# Mutational analysis of a nanobody designed against a putative pterin-4-alpha-carbinolamine dehydratase

The starting design was a 123-residue nanobody (VHH) that had no well-defined position on its target, a putative bacterial pterin-4-alpha-carbinolamine dehydratase. All structures and outcomes described here were predicted by a model, and none was measured experimentally.

Target sequence: MSLADHKCIPCRGGVPPLPADRTQNLLQELGRGWALNAQGHLERLYTFKDFAQSLAFANKVGAVAEAEGHHPDLYVAWGKCTVEIWTHKINGLTESDFYLAAKADREFEPFRAGA

Starting nanobody: EVQLVESGGGVVQPGGSLRLSCAASGFTLSDYAMYWYRQAAGIERELIAAIYTRGTTAYVDSVKGRFTISRDNSENTMYLQMNSLRAEDTGLYYCARASTRGRVTLYGGELIWGQGTLVTVSS

Backbone model:
Amino acid sequence: MSLADHKCIPCRGGVPPLPADRTQNLLQELGRGWALNAQGHLERLYTFKDFAQSLAFANKVGAVAEAEGHHPDLYVAWGKCTVEIWTHKINGLTESDFYLAAKADREFEPFRAGA
Amino acid sequence: EVQLVESGGGVVQPGGSLRLSCAASGFTLSDYAMYWYRQAAGIERELIAAIYTRGTTAYVDSVKGRFTISRDNSENTMYLQMNSLRAEDTGLYYCARASTRGRVTLYGGELIWGQGTLVTVSS
Repeated sequence: MSLADHKCIPCRGGVPPLPADRTQNLLQELGRGWALNAQGHLERLYTFKDFAQSLAFANKVGAVAEAEGHHPDLYVAWGKCTVEIWTHKINGLTESDFYLAAKADREFEPFRAGA
Repeated sequence: EVQLVESGGGVVQPGGSLRLSCAASGFTLSDYAMYWYRQAAGIERELIAAIYTRGTTAYVDSVKGRFTISRDNSENTMYLQMNSLRAEDTGLYYCARASTRGRVTLYGGELIWGQGTLVTVSS
């Protein structure tokens, strides 16, 4: 069962963040493009031909986030969309952050045709 | 020149405590994600703890509750407080910095390393 096939589970707070080794294993499974930023949040930069495509991608990720009840920060600019994911209630990472990241990757596949 | 210098390693009995220091020079320590790794004989270095720019920490399960990562920005120094030490904690301990202020995948090639300080836990 791939990471993108899992349902995001709402965080109730008070739950410890994922252990560092589990995070490392999930990053490896998630694949190239994703990393932890300096604050320890999942982050990936996606690139596009123009602003319209970057905005269209952001909207597709937003729809997934609404359906899953788990939301990223999205930064949209001309030809770029950065997706930042963490679980705010615990100020850290949960498995659902990785599930959402994998779902964002799946939404990106139709845009990859410009390679 | 960016340098990381570990100190505080030594020989200690099981159940004992040690505090490791990582003195940083050539950069401001709080601008980067910082890490502790350890290496037992015959194995690859393993991540054991992280401290991020805003102070959030992460640990592997094997050290959680026993080890505490911290930093003192006025001294430009990171620490690892190790309590309840076990024989399996024996190894060479490295501090590491993310290679950039940006993102890191936690693979060794993306890190800047110190020289290591040896911790031996034995009866």

Residues are numbered sequentially along each chain, not by an antibody scheme, and belong to the nanobody unless assigned to the target. Each variant was made from, and compared with, the best design so far, called the template.

Variant 1. Y52L/R54Y/Y59W/R103F altered CDR2 and CDR3, replacing two arginines with aromatic residues. It ranked lower than the starting design, and its placement remained uncertain, so no contact could account for the result.

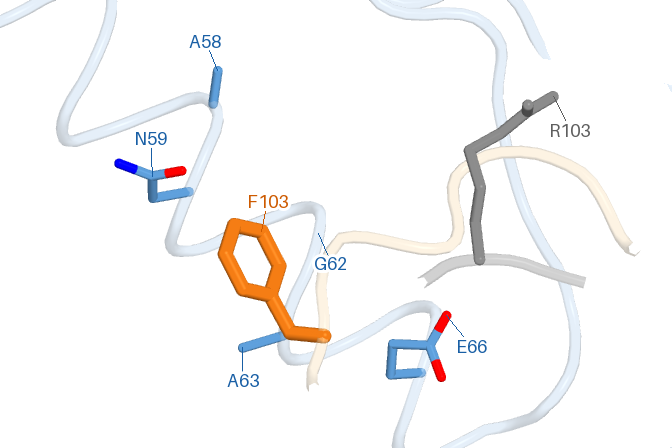
R103F near target A58, N59, G62, A63 and E66, with the template laid onto the new pose (old side chain gray, new one orange, target blue). These views use one predicted model apiece and draw its polar contacts as dashes; the text follows the consensus of the predictions, so the two can differ.

Variant 2. Y52S/T53E/R103I/V104Y made CDR2 more polar while removing a charge and adding a ring in CDR3. The combination scored below the template and also failed to settle on the target.

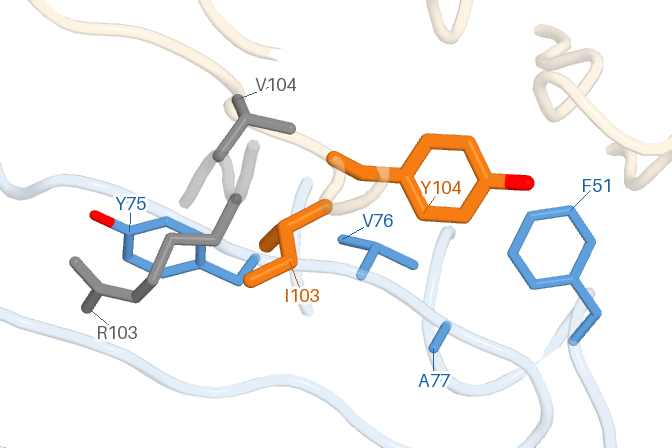
V104Y and R103I near target F51, Y75, V76 and A77, with the template laid onto the new pose.

Variant 3. T105I/Y107R exchanged two hydroxyl-bearing CDR3 residues for an aliphatic and a basic one. Computed binding went down, again without a reliable arrangement to interpret.

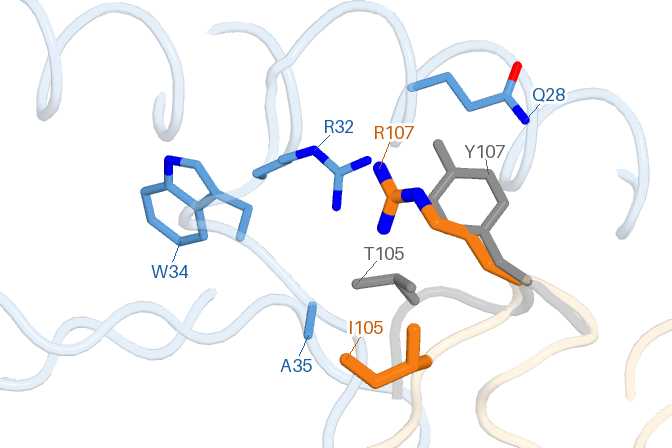
Y107R and T105I with target Q28, R32, W34 and A35.

Variant 4. T56R/G102S/R103P/L106N added a charge to CDR2 and, among its CDR3 changes, restricted the backbone with a proline. It was predicted to be damaging, and the binding site stayed undefined.

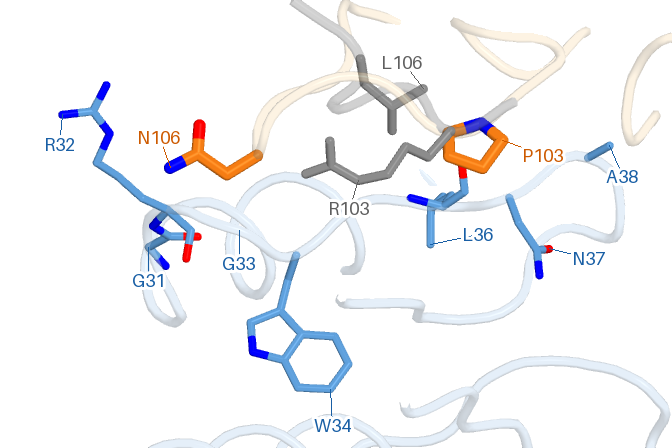
R103P and L106N with target R32, W34, L36 and nearby residues.

Variant 5. V104F enlarged a single hydrophobic side chain in CDR3. It ranked higher and became the template. The nanobody now took up a defined position, with F104 resting against L36 in a target strand and the two backbones hydrogen-bonded. The larger side chain probably buried more of that leucine, helping to hold the loop beside the strand.

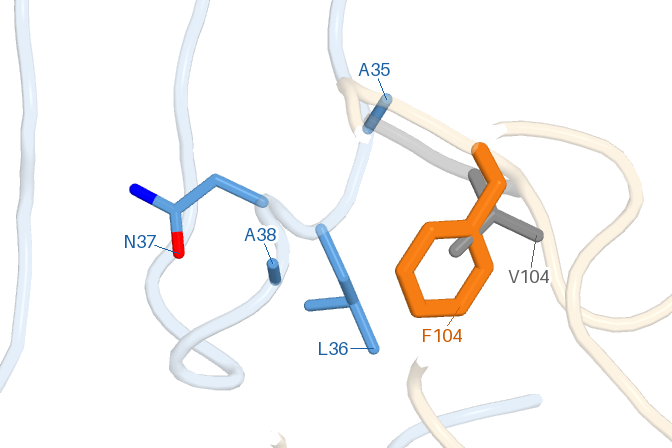
V104F with target A35, L36, N37 and A38.

Variant 6. F104V/G108P restored valine opposite target L36 and put proline in place of a CDR3 glycine that made no lasting contact. The modelled interaction got weaker. The defined position disappeared, most likely because the previous mutation had been reversed, although the proline was not tested alone.

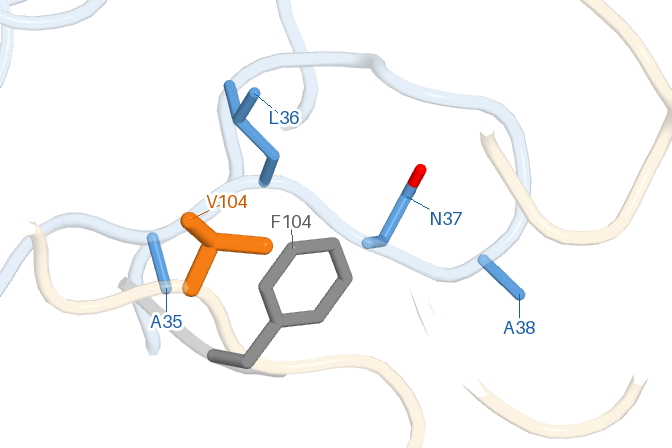
F104V with target A35, L36, N37 and A38.

Variant 7. T53I/G102S replaced a CDR2 threonine that lay against target A38 and hydrogen-bonded to its backbone, together with a glycine that grazed target L36, N37 and A38. The variant scored far below the template and could not be placed reliably. Loss of the threonine hydroxyl may have contributed, but the serine's effect could not be separated.

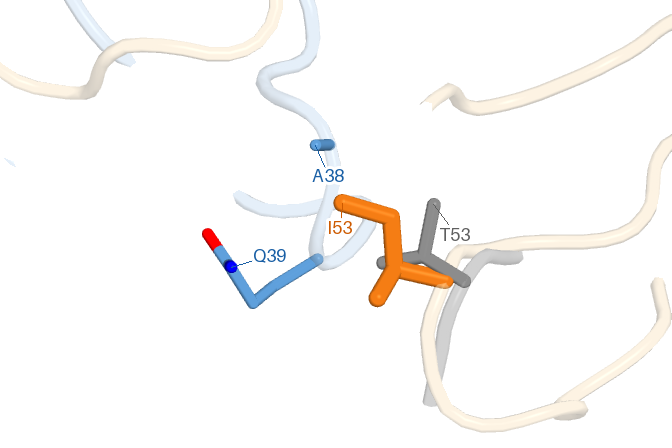
T53I with target A38 and Q39.

Variant 8. G102N/F104I/Y107Q/G108P changed four CDR3 residues, including F104, which was paired with target L36, and Y107, which leaned on target Q28. Computed binding went up sharply, and all four mutations were carried forward. I104 kept both the backbone hydrogen bond and the packing with target L36, while N102 met target N37 and bonded to the backbone of target A38. Q107 and P108 made no persistent contact. Elsewhere, Y52 gained contact with target L36, A58 reached target A20, and R103 left target E43 and bonded to the backbone of target G33. L106 lost contact with target L36. Both loops seemed to have reseated, though no single mutation could be credited.

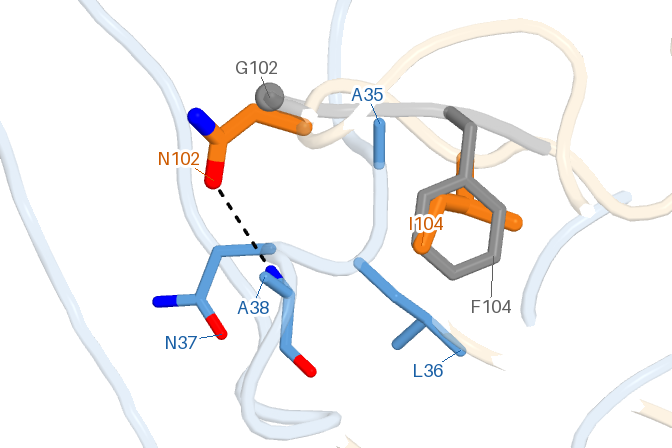
F104I and G102N with target A35, L36, N37 and A38.

Variant 9. R103N/T105S shortened two CDR3 side chains. R103 had covered target A35 and bonded to the backbones of target G33 and L36, whereas T105 had only brushed target L27, W34 and A35. The pair was predicted to be severely damaging. No dependable placement remained, perhaps because the residues flanking I104 now gave it less support.

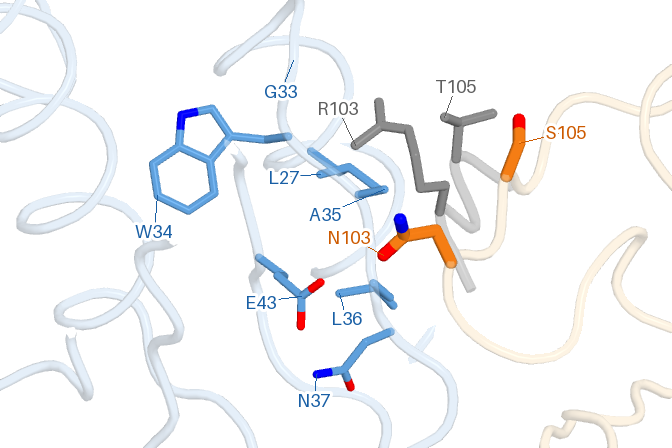
R103N and T105S with target L27, G33, W34, A35, L36, N37 and E43.

Variant 10. Y52F/R54A/Y59R/I104L changed four interface residues. Y52 had spanned target L36, A38, Q39 and G40, R54 had touched target Q39, and Y59 and I104 had formed backbone bonds with target A20 and L36, respectively. The variant ranked far lower. Its position became uncertain, and the loss could not be traced to any one site.

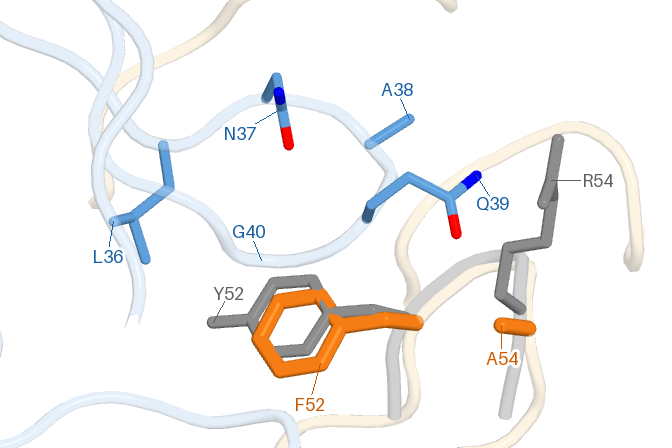
Y52F and R54A with target L36 through G40.

Variant 11. N102V/I104L/T105S/L106W altered the CDR3 stretch that ran along target L36 to A38 and, through L106, touched and hydrogen-bonded to Q24 in a target helix. The modelled interaction got much weaker, leaving no clear pose. Losing the asparagine amide and crowding the helix with tryptophan were both plausible causes.

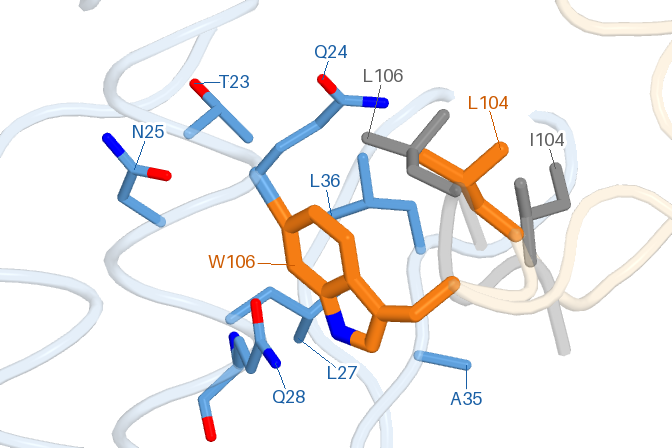
L106W and I104L with target Q24, L27, Q28, L36 and nearby residues.

Variant 12. N102R/L106V lengthened the residue facing target N37 and A38 and shortened the one against target Q24. Computed binding went down steeply, and the nanobody lost its defined position. Arginine may have fitted poorly beside the strand, or valine may have fallen short of the helix.

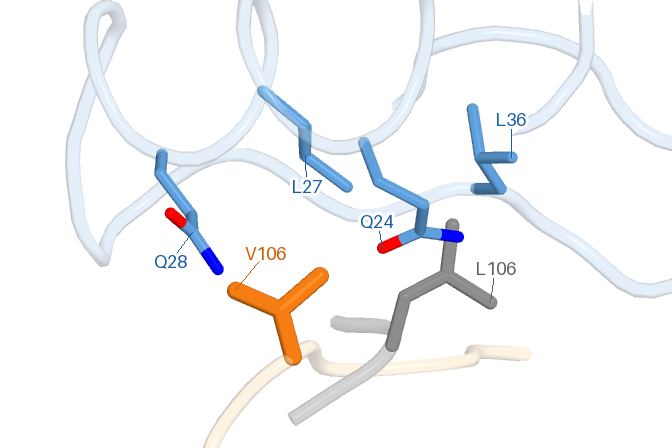
L106V with target Q24, L27, Q28 and L36.

Variant 13. I104V/Q107L removed one carbon from the side chain against target L36 and made a noncontacting residue hydrophobic. It scored far below the template. Like every earlier design with V104, it lacked a reliable pose, suggesting that valine was too small for this site, although Q107L may have shared the blame.

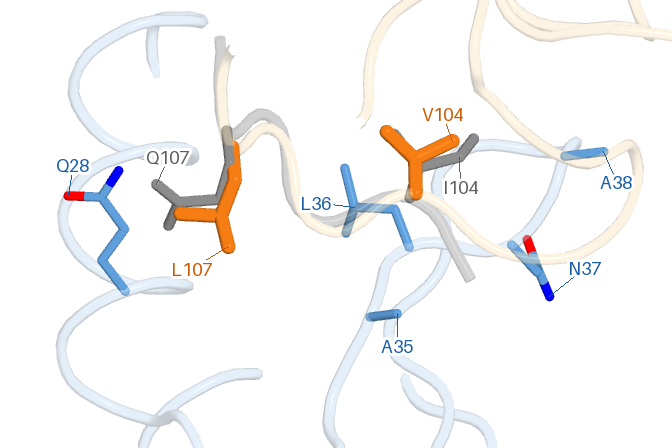
I104V and Q107L with target Q28 and A35 through A38.

Variant 14. T53I/L106I placed isoleucine at the positions that had touched and hydrogen-bonded to target A38 and Q24. It ranked far lower, with no settled position. The resemblance to variant 7 pointed toward T53I without isolating it.

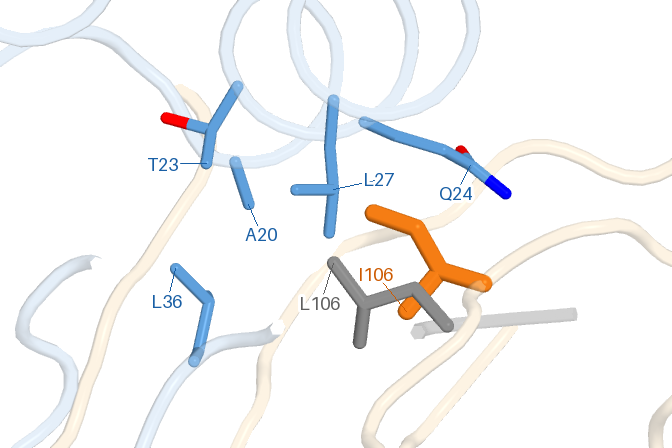
L106I with target A20, T23, Q24, L27 and L36.

Variant 15. D31N/T100S removed a negative charge from CDR1 and a methyl group from CDR3, at residues with no sustained target contact. The pair was predicted to be advantageous and entered the template. Neither new residue engaged the target, and R103 lost its bond to target G33, so the contacts did not explain the gain.

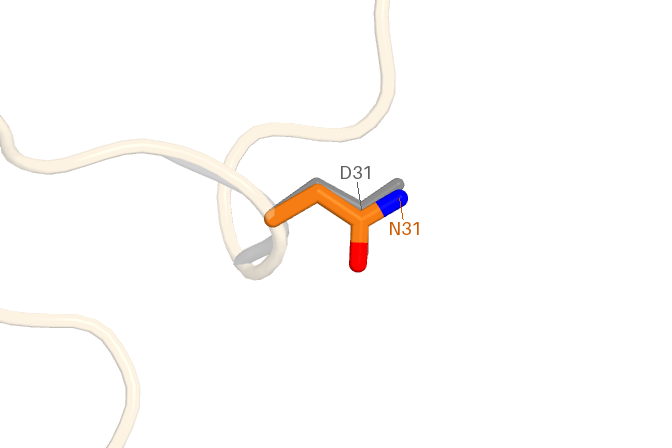
D31N, with no target residue close enough to be drawn.

Variant 16. T53N/T56Y/A58I/I104H replaced residues that had engaged target A38, the backbone of target N91, target A20 and target L36, respectively. The modelled interaction got much weaker, although the nanobody stayed in place. N53 kept the main-chain pairing with target A38 but lost threonine's additional hydrogen bond, Y56 traded its bond for contact with target G92, and Y52 left target L36. New contacts, including I58 with target P17 and a further bond from H104 to target L36, did not compensate. The lost threonine bonds, or a polar ring against the target leucine, may have been costly.

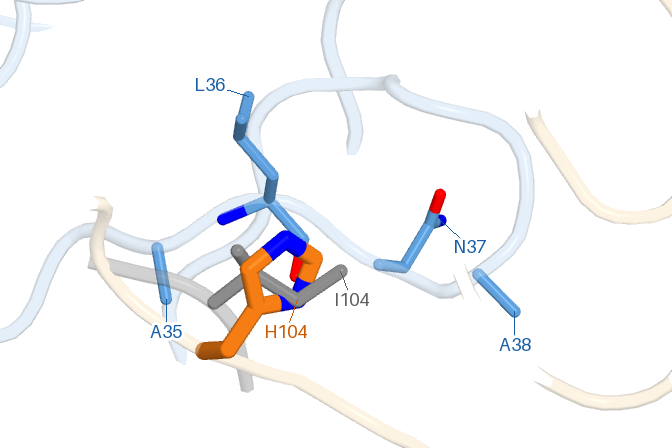
I104H with target A35, L36, N37 and A38.

Variant 17. Y59W/R101Q/N102T/T105S changed the tyrosine whose backbone bonded to target A20, and three CDR3 residues that in this template only skimmed target L27 and A35 to A38. Computed binding went down markedly. W59 retained the backbone bond, but Y52, T56 and A58 lost their respective interactions with target L36, N91 and A20, suggesting that CDR2 had loosened.

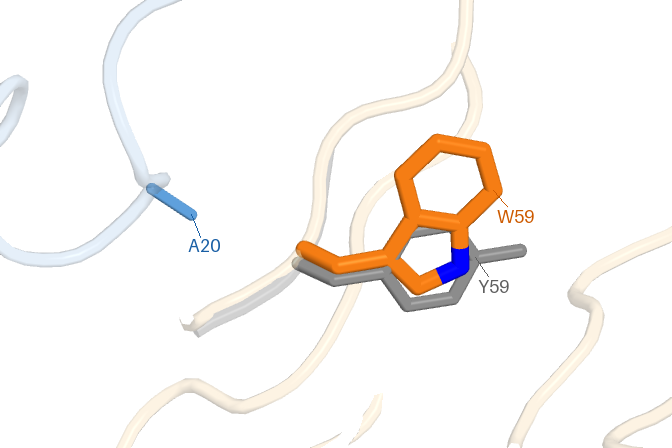
Y59W with target A20.

Variant 18. T105S alone removed a methyl group from a residue in glancing contact with target L27 and A35. It was predicted to be severely damaging, and the placement became uncertain. Such light contacts hardly explained this, but threonine's branched side chain may have favored an extended backbone beside the target strand. The mutation could also have contributed to the losses in variants 9, 11 and 17, although the last retained a pose.

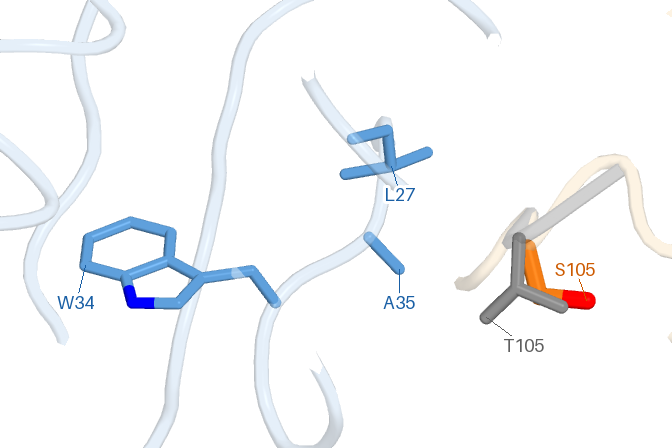
T105S with target L27, W34 and A35.

Variant 19. R54N/N102H/R103M/T105Y replaced the lightly engaged N102 and T105, along with R54, which touched target Q39, and R103, which covered target A35 and bonded to the backbone of target R32. The variant scored far below the template. N54 stayed against target Q39, H102 formed a backbone bond with target A38, M103 shifted to target E43, and Y105 lay on target W34 and A35. These contacts apparently did not make up for losing the interactions of R103, of Y52 with target L36, and of T56 with target N91.

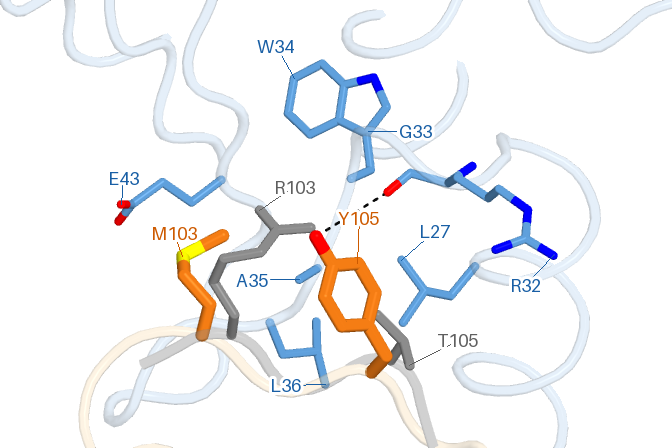
R103M and T105Y with target L27, R32 through L36, and E43.

The best design overall was variant 15, which carried D31N/T100S/G102N/V104I/Y107Q/G108P relative to the start. It ranked far higher than the starting nanobody and had a confidently predicted interface.

Final nanobody: EVQLVESGGGVVQPGGSLRLSCAASGFTLSNYAMYWYRQAAGIERELIAAIYTRGTTAYVDSVKGRFTISRDNSENTMYLQMNSLRAEDTGLYYCARASSRNRITLQPGELIWGQGTLVTVSS

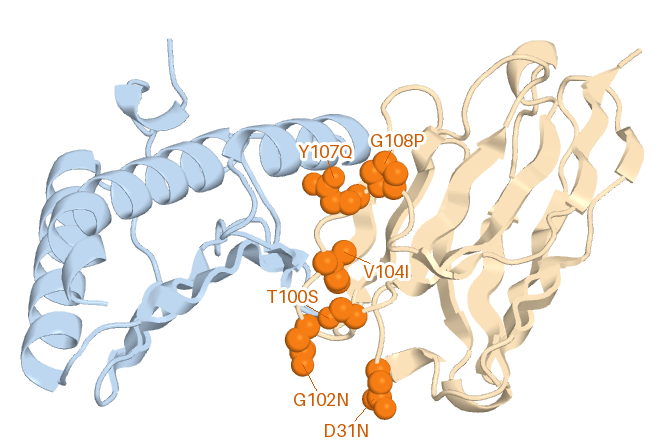
The final complex, with the target pale blue, the nanobody pale orange and side chains that differ from the start as orange spheres.

The predictions favored a binder that hydrogen-bonded to the target backbone around L36 and A38 and covered the neighboring side chains. In CDR3, this meant a hydrophobic residue larger than valine at position 104, either isoleucine or, in an earlier template, phenylalanine. Threonine was strongly preferred to serine at position 105, while the long R103 reached target R32 and A35, and the aliphatic L106 met target Q24. In CDR2, the favored arrangement had an aromatic Y52 across target L36 and A38 to G40, small polar threonines at 53 and 56 bonding to the backbones of target A38 and N91, and R54 against target Q39. A second patch placed A58, the Y59 backbone and framework L47 at target A20, with framework V60 and D61 against target D21 and P19.

The clearest changes to avoid were T105S and a return to V104. Combinations that replaced T53, R103 or L106, or put leucine or histidine at 104, also ranked lower, though their individual effects were unresolved. Added contacts were no guarantee of stronger predicted binding: the three variants that stayed in place but drew Y52 away from target L36 all scored far below their template.